# A nanobody against a phage integrase

## The starting interface

The target was a phage integrase from Enterobacterales, possibly a single domain of it, and the binder was a 123-residue nanobody.

Target sequence: MKLSHADMRWNELMDEYFFCRSVRVATEWSYLKVLNGFRKFVGETLLPEDIRQQHVREWKREVLKKQNRSTHTWNNKVRHMRAIFNFACSSTLLNLSENPFDGMSDRKRNVRKH

Starting nanobody: QVQLVESGGGLVQAGGSLRLSCAASGATSGLLLMTWFRQAPGKEREFVAAVFWNSGRATYLPSVKGRFTISRDNAKNTVYLQMSSLKPEDTAVYYCGGLDLDVDSEGDKPDYWGQGTQVTVSS

Predicted structure:
């Protein structure tokens, strides 16, 4: 019924990202799913403009340790989120000076042990 | 889970109009985006139109922009595709699709699909 201010800002990011892209981007719907996964992890009270590198590091631990996902999966999530937050910064939709997802990818050193 | 049922397809002369409907039922609270795709024989499904459930903003395949209109009726949980100035090239099976934020998937396509409805445009 009532949307929180945080819900409204996350919804605005999803809407603007999707509609500022070409028709071929309509087949890359995983971006919205990845964004929503991050949103659910950080909680309903945190605004997208409040995201900092510490939140991303906590999510990395969740994805790699708790959910036991591969580094490939993590790097793919980072790629999606970097694209979204680059858009948000460049369009001035979010008042962020730096993209909190920059530098968050892992190298694939450990994949070979499995 | 969500079920999608399309209706409104049929045979129509070139230049004519059709209105497709897609009724959504079940656990629809997580639906973010509703879409229409189409598939001609021997071809891959192609995107036609999408509408955001909450905002009503829409986007279209360039070749149908100005001829097709997607809309939604939240009270009926239904999405429509109004097709005008139909051409033989629009002949296809039209599929309704839905993106549900509550479905945990990494796919790059809708989480739910309808059965499809045939549209045939005769010259």

All structures and binding outcomes here were predicted by computer, and none was measured experimentally. Numbering is sequential along each chain and follows no antibody scheme.

The nanobody lay across a mostly helical surface. Its CDR2 loop set F52 against target M14, D15, F18 and F19, with S55 and R57 adding polar contacts. Binder L33 and T35 in CDR1, framework F37, and L99 and P110 in CDR3 surrounded target W29. CDR3 also reached target K33, N36 and R69.

## CDR3 and CDR1 around target K33, N36 and M14

Round 1 made the CDR3 edit D111N, and predicted affinity decreased. The aspartate had formed a salt bridge with target K33, whereas the variant could not be placed reliably. Asparagine is similar in size but neutral, which pointed to the lost charge.

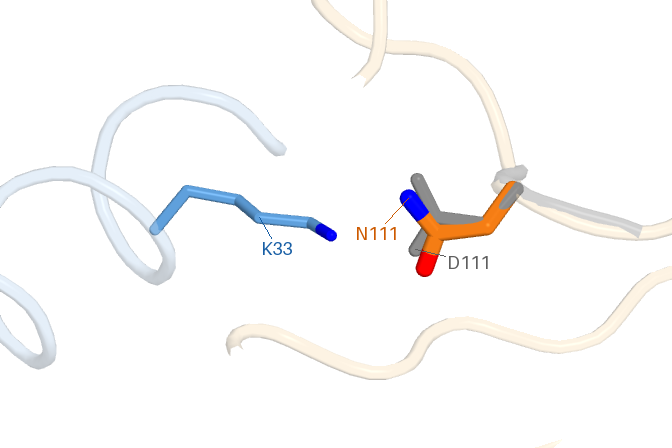
D111N beside target K33, with the variant laid onto the earlier pose, the old side chain gray, the new one orange and the target residue blue. Each close-up shows one of several predicted models, with close polar atoms joined by dashes; the text follows the consensus of the predictions, so the two can differ.

In round 2, L101A in CDR3 underperformed in silico. Leucine had rested against target M14 and N36, and its backbone had hydrogen-bonded to N36. Alanine only grazed target K33 and N36. The nanobody shifted, taking its L33 and F52 off target F18. A methyl group probably offered too little to replace the leucine's contacts.

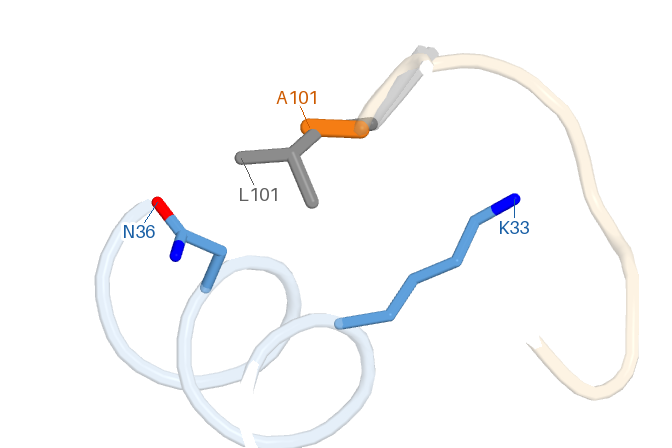
L101A with target K33 and N36, the old binder laid onto the new pose.

Round 3 tried L32M in CDR1, and predicted affinity held about level. The binder's leucine had only brushed the target's own L32, while the longer, flexible methionine reached target M14. That contact brought no evident benefit, and the edit was not kept.

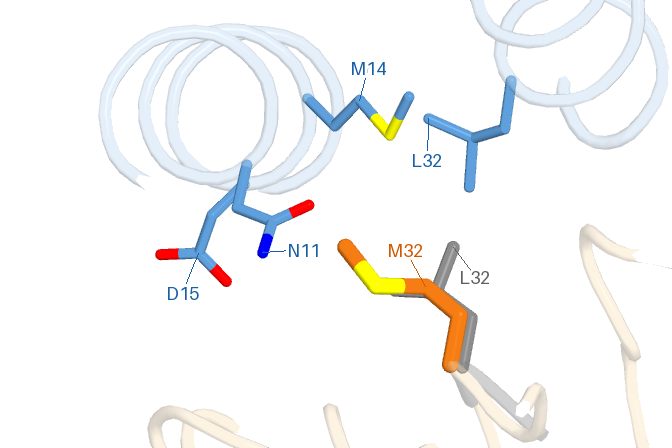
Binder L32M among target N11, M14, D15 and L32.

With D100K in CDR3, in round 4, the modelled interface deteriorated. This position's backbone hydrogen bond moved from target K33 to N36. Binder L101 lost its packing with N36 and V103 its bond to K33, despite new contacts elsewhere. A positive side chain may have been poorly suited to a loop facing a lysine-bearing helix.

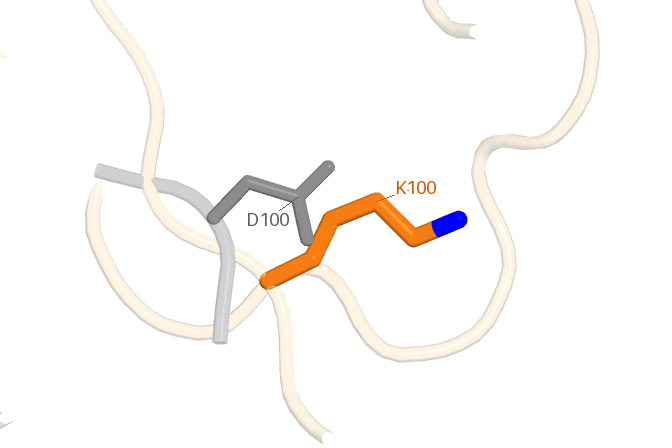
D100K, with no target residue close enough to be drawn.

Round 5 introduced L101D, which performed about as well in silico as the starting design and was not kept. Aspartate gave up target M14 but stayed against N36, hydrogen-bonding to it, and formed a salt bridge with target K40. The pose shifted, again separating binder L33 and F52 from target F18. Polar contacts that alanine could not make seemed to offset the loss.

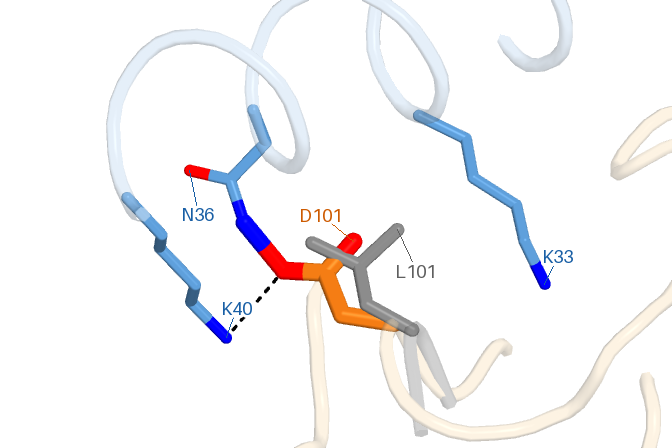
L101D with target K33, N36 and K40, the old binder laid onto the new pose.

Round 6 combined L32M and D111Y, and predicted affinity decreased sharply. No dependable binding arrangement emerged. Since L32M alone had been neutral, the likelier cause was the bulky, uncharged tyrosine, which could not replace the salt bridge to target K33.

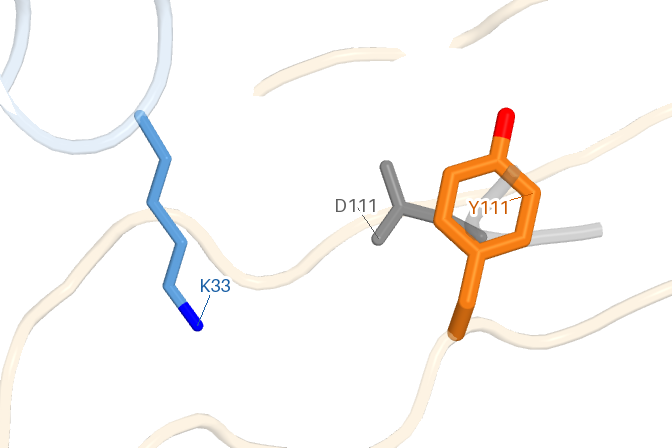
D111Y beside target K33.

## CDR2 at target F18 and F19

Round 7 paired F52L and T59A in CDR2, leaving predicted affinity essentially unchanged. The smaller leucine kept target D15 and F18 but lost M14 and F19, and position 59 traded F19 for F18. Framework F47 gained target W29, while binder L101 lost M14. The patch apparently tolerated this smaller nonpolar pair, but neither edit was carried forward.

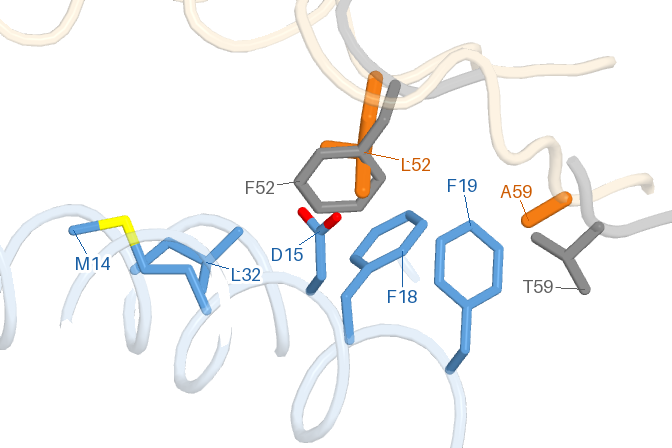
F52L and T59A among target M14, D15, F18, F19 and L32.

## The end of CDR3 at target W29 and K33

In round 8, D111Q underperformed in silico by a wide margin. The salt bridge to target K33 gave way to a complex too uncertain to interpret. Glutamine can hydrogen-bond but, like asparagine and tyrosine, has no charge, strengthening the case for an acid here.

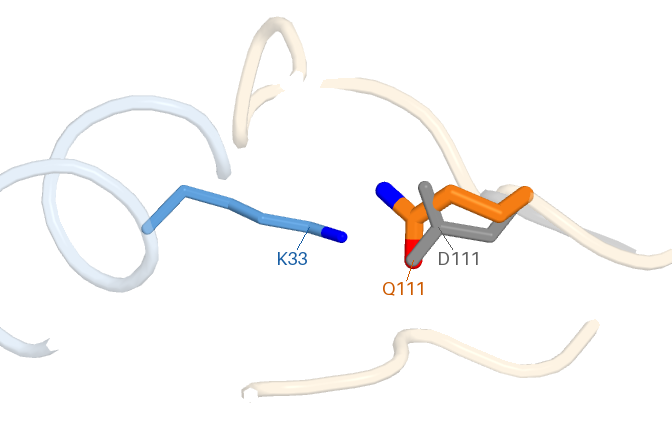
D111Q beside target K33, the variant laid onto the earlier pose.

Round 9 made K109G, and the modelled interface improved. Lysine had only skimmed target W29, whereas glycine hydrogen-bonded through its backbone to target K33, as binder G107 now did too. Binder D100 and V103 released K33, V103 bonded to target N36, and binder L32 reached target M14. Glycine's flexibility, or the removal of a positive charge near K33, may have let the loop settle. This became the best design so far.

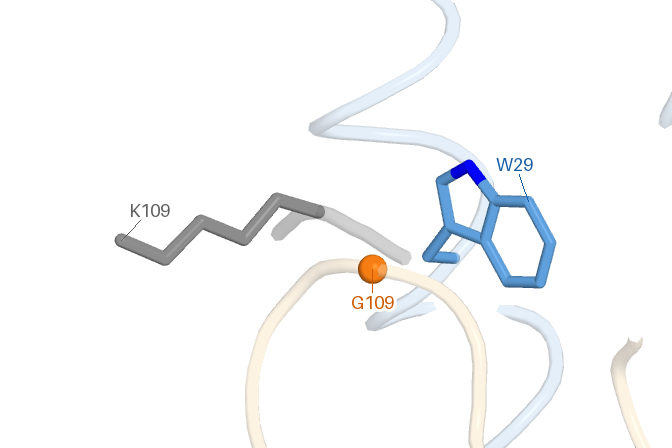
K109G beside target W29.

Round 10 added D108V and D111Q to that design, and predicted affinity decreased steeply. Binder D108 had lightly touched target A26, W29, S30 and K33, and D111 had still paired with K33. With both acids gone, the binder's position became uncertain. D111Q alone had done similar damage to the starting design, so valine's share was unknown.

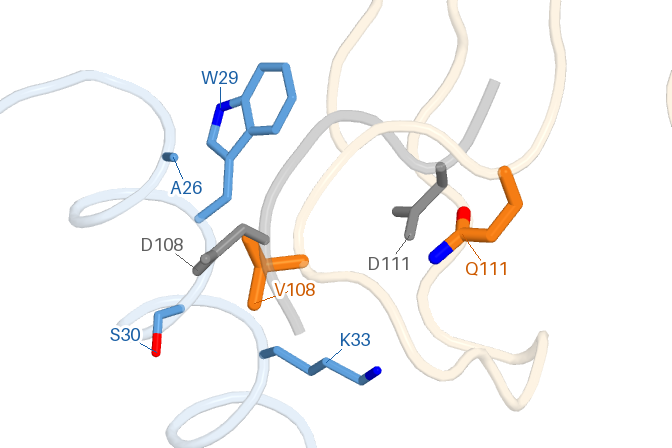
D108V and D111Q near target A26, W29, S30 and K33.

## Target D15 and the loops across the site

S55L, the CDR2 edit of round 11, underperformed the best design so far in silico. Serine had hydrogen-bonded to target D15, while leucine merely lay against it. Covering a carboxylate with a nonpolar group while removing its partner was probably costly, even though framework F37 gained contact with target W29.

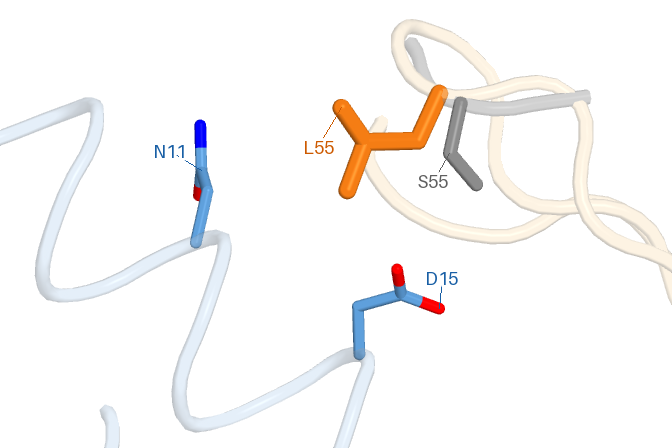
S55L near target N11 and D15.

Round 12 brought together R57M in CDR2 and G107R in CDR3, and the modelled interface deteriorated markedly. Methionine stayed against target F19 and touched D15, but arginine's salt bridges to D15 and E16 were gone. R107 kept the backbone bond to target K33 while putting a positive charge nearby. Either edit could have contributed.

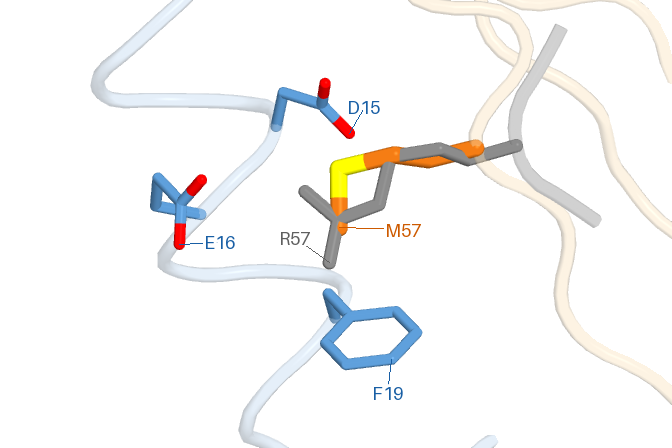
R57M with target D15, E16 and F19.

In round 13, F52Y in CDR2 and D108R in CDR3 produced a large decrease in predicted affinity. The pose shifted, and position 52 left target M14, D15 and F18 for target L32. Position 108 retained only a faint touch on target A26, and binder S55 lost its bond to D15. The added hydroxyl or the charge reversal near target K33 might have displaced the binder, but their effects could not be separated.

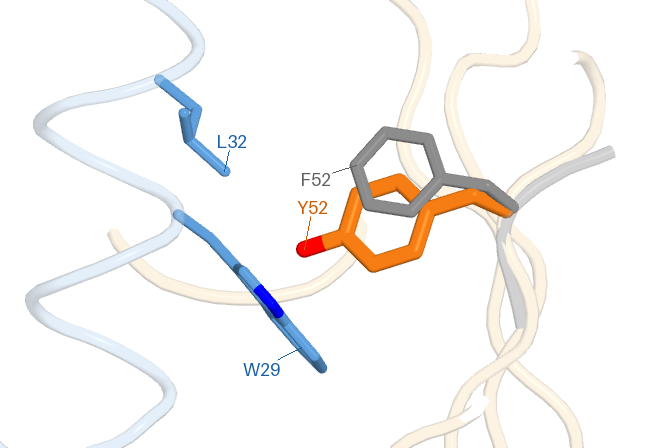
F52Y with target W29 and L32, the old binder laid onto the new pose.

Round 14 tested G109T with P110W in CDR3, and the pair heavily underperformed in silico. Tryptophan lay against target W29 as proline had, but threonine made no lasting contact. Binder positions 107 and 109 lost their backbone bonds to target K33, and D100 and V103 returned to it. This reversed the rearrangement of round 9, suggesting that loop shape mattered, though either edit might have altered it.

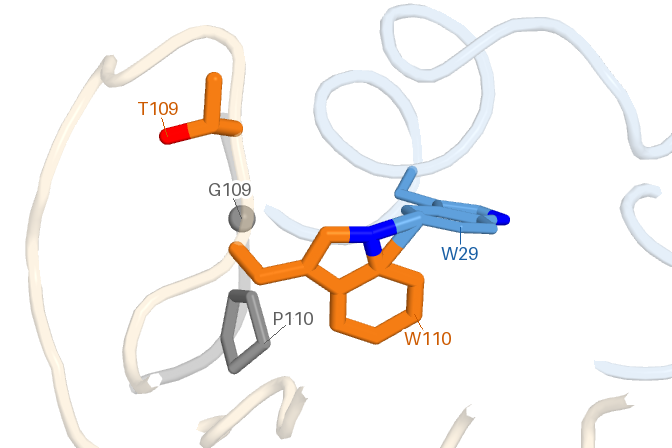
G109T and P110W beside target W29.

## CDR1 and CDR3 between target M14 and N36

Round 15 made L32I in CDR1, and predicted affinity increased. Leucine had leaned on target M14, while isoleucine only lightly touched target L3, N11 and M14. The gains lay elsewhere: binder L31 and W53 met target M1, and L101 reached target D7 while losing its packing with N36. Isoleucine branches closer to the backbone than leucine or methionine, which may have repositioned CDR1 toward the target's N-terminus. L32I joined K109G in the best design so far.

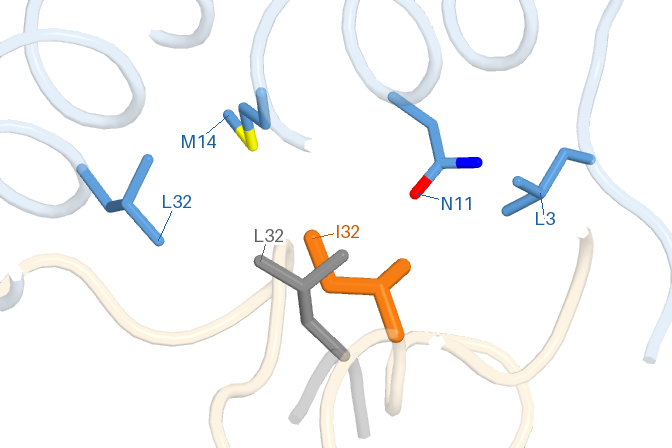
Binder L32I among target L3, N11, M14 and L32.

With L99F and D100S in CDR3, in round 16, the modelled interface improved. Phenylalanine met the same target residues as leucine, W29, L32 and K33, and serine remained at the fringe of N36. Binder T28 gained target M1 and I32 settled against L3, while L33 lost F18. The aromatic ring may have filled the space beside W29 more fully, but the contacts did not show which edit helped. Both were carried forward.

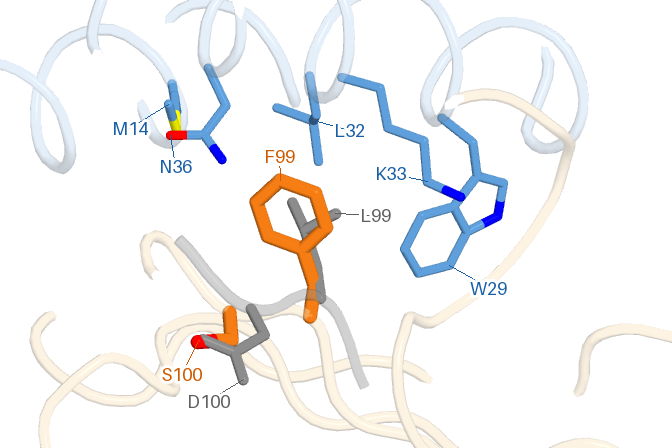
L99F and D100S near target M14, W29, L32, K33 and N36.

Round 17 tried L101Y in CDR3, and predicted affinity decreased greatly. By then the leucine nestled among target L3, D7, M14 and R39, with backbone bonds to N36 and R39. The tyrosine variant had no trustworthy placement, perhaps because its ring was too large. With the earlier alanine and aspartate results, this suggested that a medium-sized side chain fitted best.

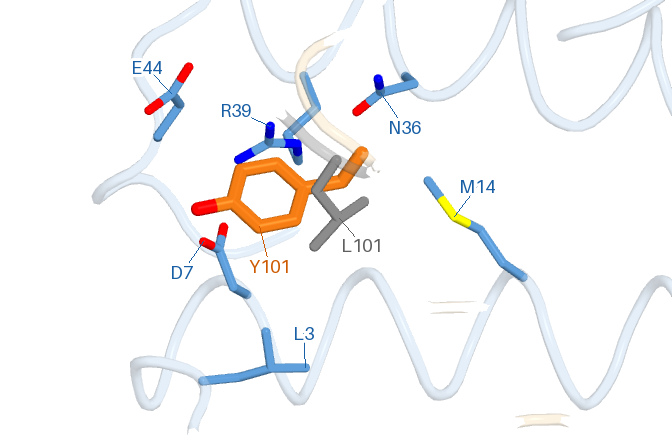
L101Y among target L3, D7, M14, N36, R39 and E44, the variant laid onto the earlier pose.

## Beside target F19 and A26

In round 18, A58P in CDR2 left the modelled interface about as good as before. Alanine had just grazed target F19, and proline made no persistent contact. This peripheral position seemed to tolerate a stiffer backbone, but the edit was not kept.

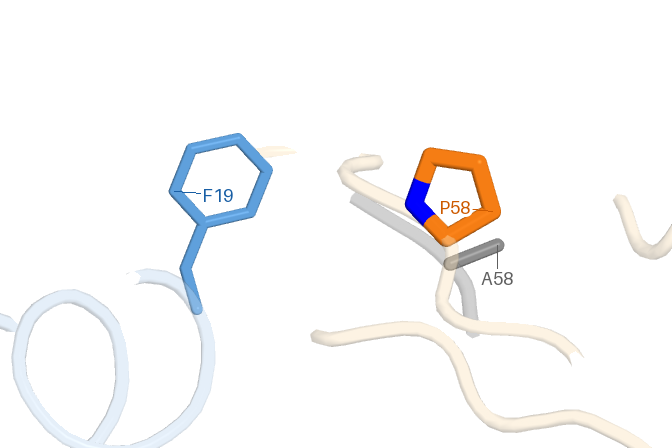
A58P near target F19.

Round 19 made D108S in CDR3, with no clear change in predicted affinity. Serine brushed target A26, W29 and K33 as aspartate had. Binder L33 and A50 gained target F18, while T28 lost M1 and G107 its bond to K33. The charge at 108 appeared dispensable, and the edit was not carried forward.

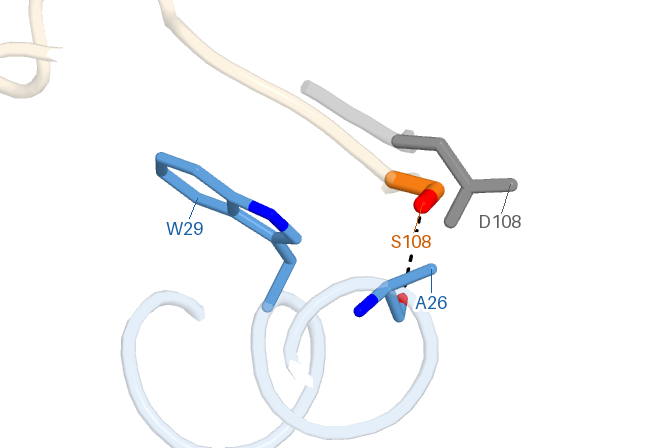
D108S near target A26 and W29.

## The resulting design

The best design overall came from round 16 and carried L32I, L99F, D100S and K109G. It far outperformed the starting nanobody in silico, and its interface was predicted with confidence.

Final nanobody: QVQLVESGGGLVQAGGSLRLSCAASGATSGLILMTWFRQAPGKEREFVAAVFWNSGRATYLPSVKGRFTISRDNAKNTVYLQMSSLKPEDTAVYYCGGFSLDVDSEGDGPDYWGQGTQVTVSS

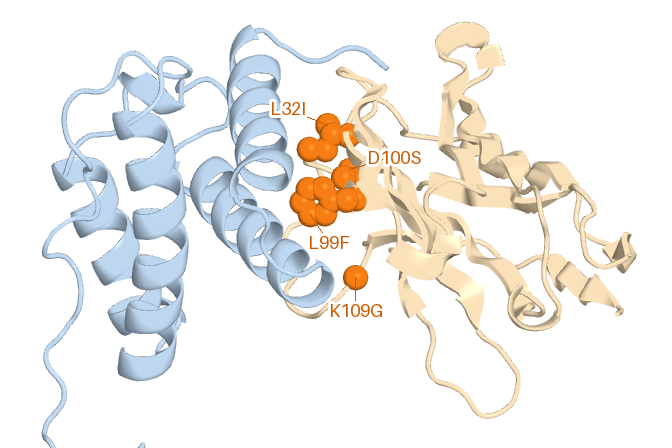
The whole final complex, with the target pale blue, the binder pale orange and side chains that differ from the start shown as orange spheres.

## What the target wants from a binder

The predictions favored a largely nonpolar surround for target W29, supplied by binder L33, T35, F37, F99 and P110, with F99 tested only alongside S100. Toward the target's N-terminus they favored isoleucine at binder 32, against L3 and N11, and leucine at 101, reaching L3, D7, M14 and R39. Aspartate at 101 was tolerated in an earlier, shifted pose, but alanine and tyrosine were disfavored.

At target K33, the predictions favored glycine at binder 109, in a loop offering backbone hydrogen bonds from 107 and 109. They also favored keeping D111: every variant replacing it underperformed, although its salt bridge was not among the final design's contacts. Every variant adding a positive residue to CDR3, at 100, 107 or 108, also underperformed, though the last two came with other edits.

On the CDR2 side, the predictions favored a nonpolar residue at binder 52 against target F18, and polar partners for target D15 and E16: a hydrogen-bonding serine at 55 and, less certainly, arginine at 57. Nonpolar replacements for those partners are best avoided. Binder positions 58 and 108 appeared more forgiving, accepting proline and serine respectively with little change in predicted affinity.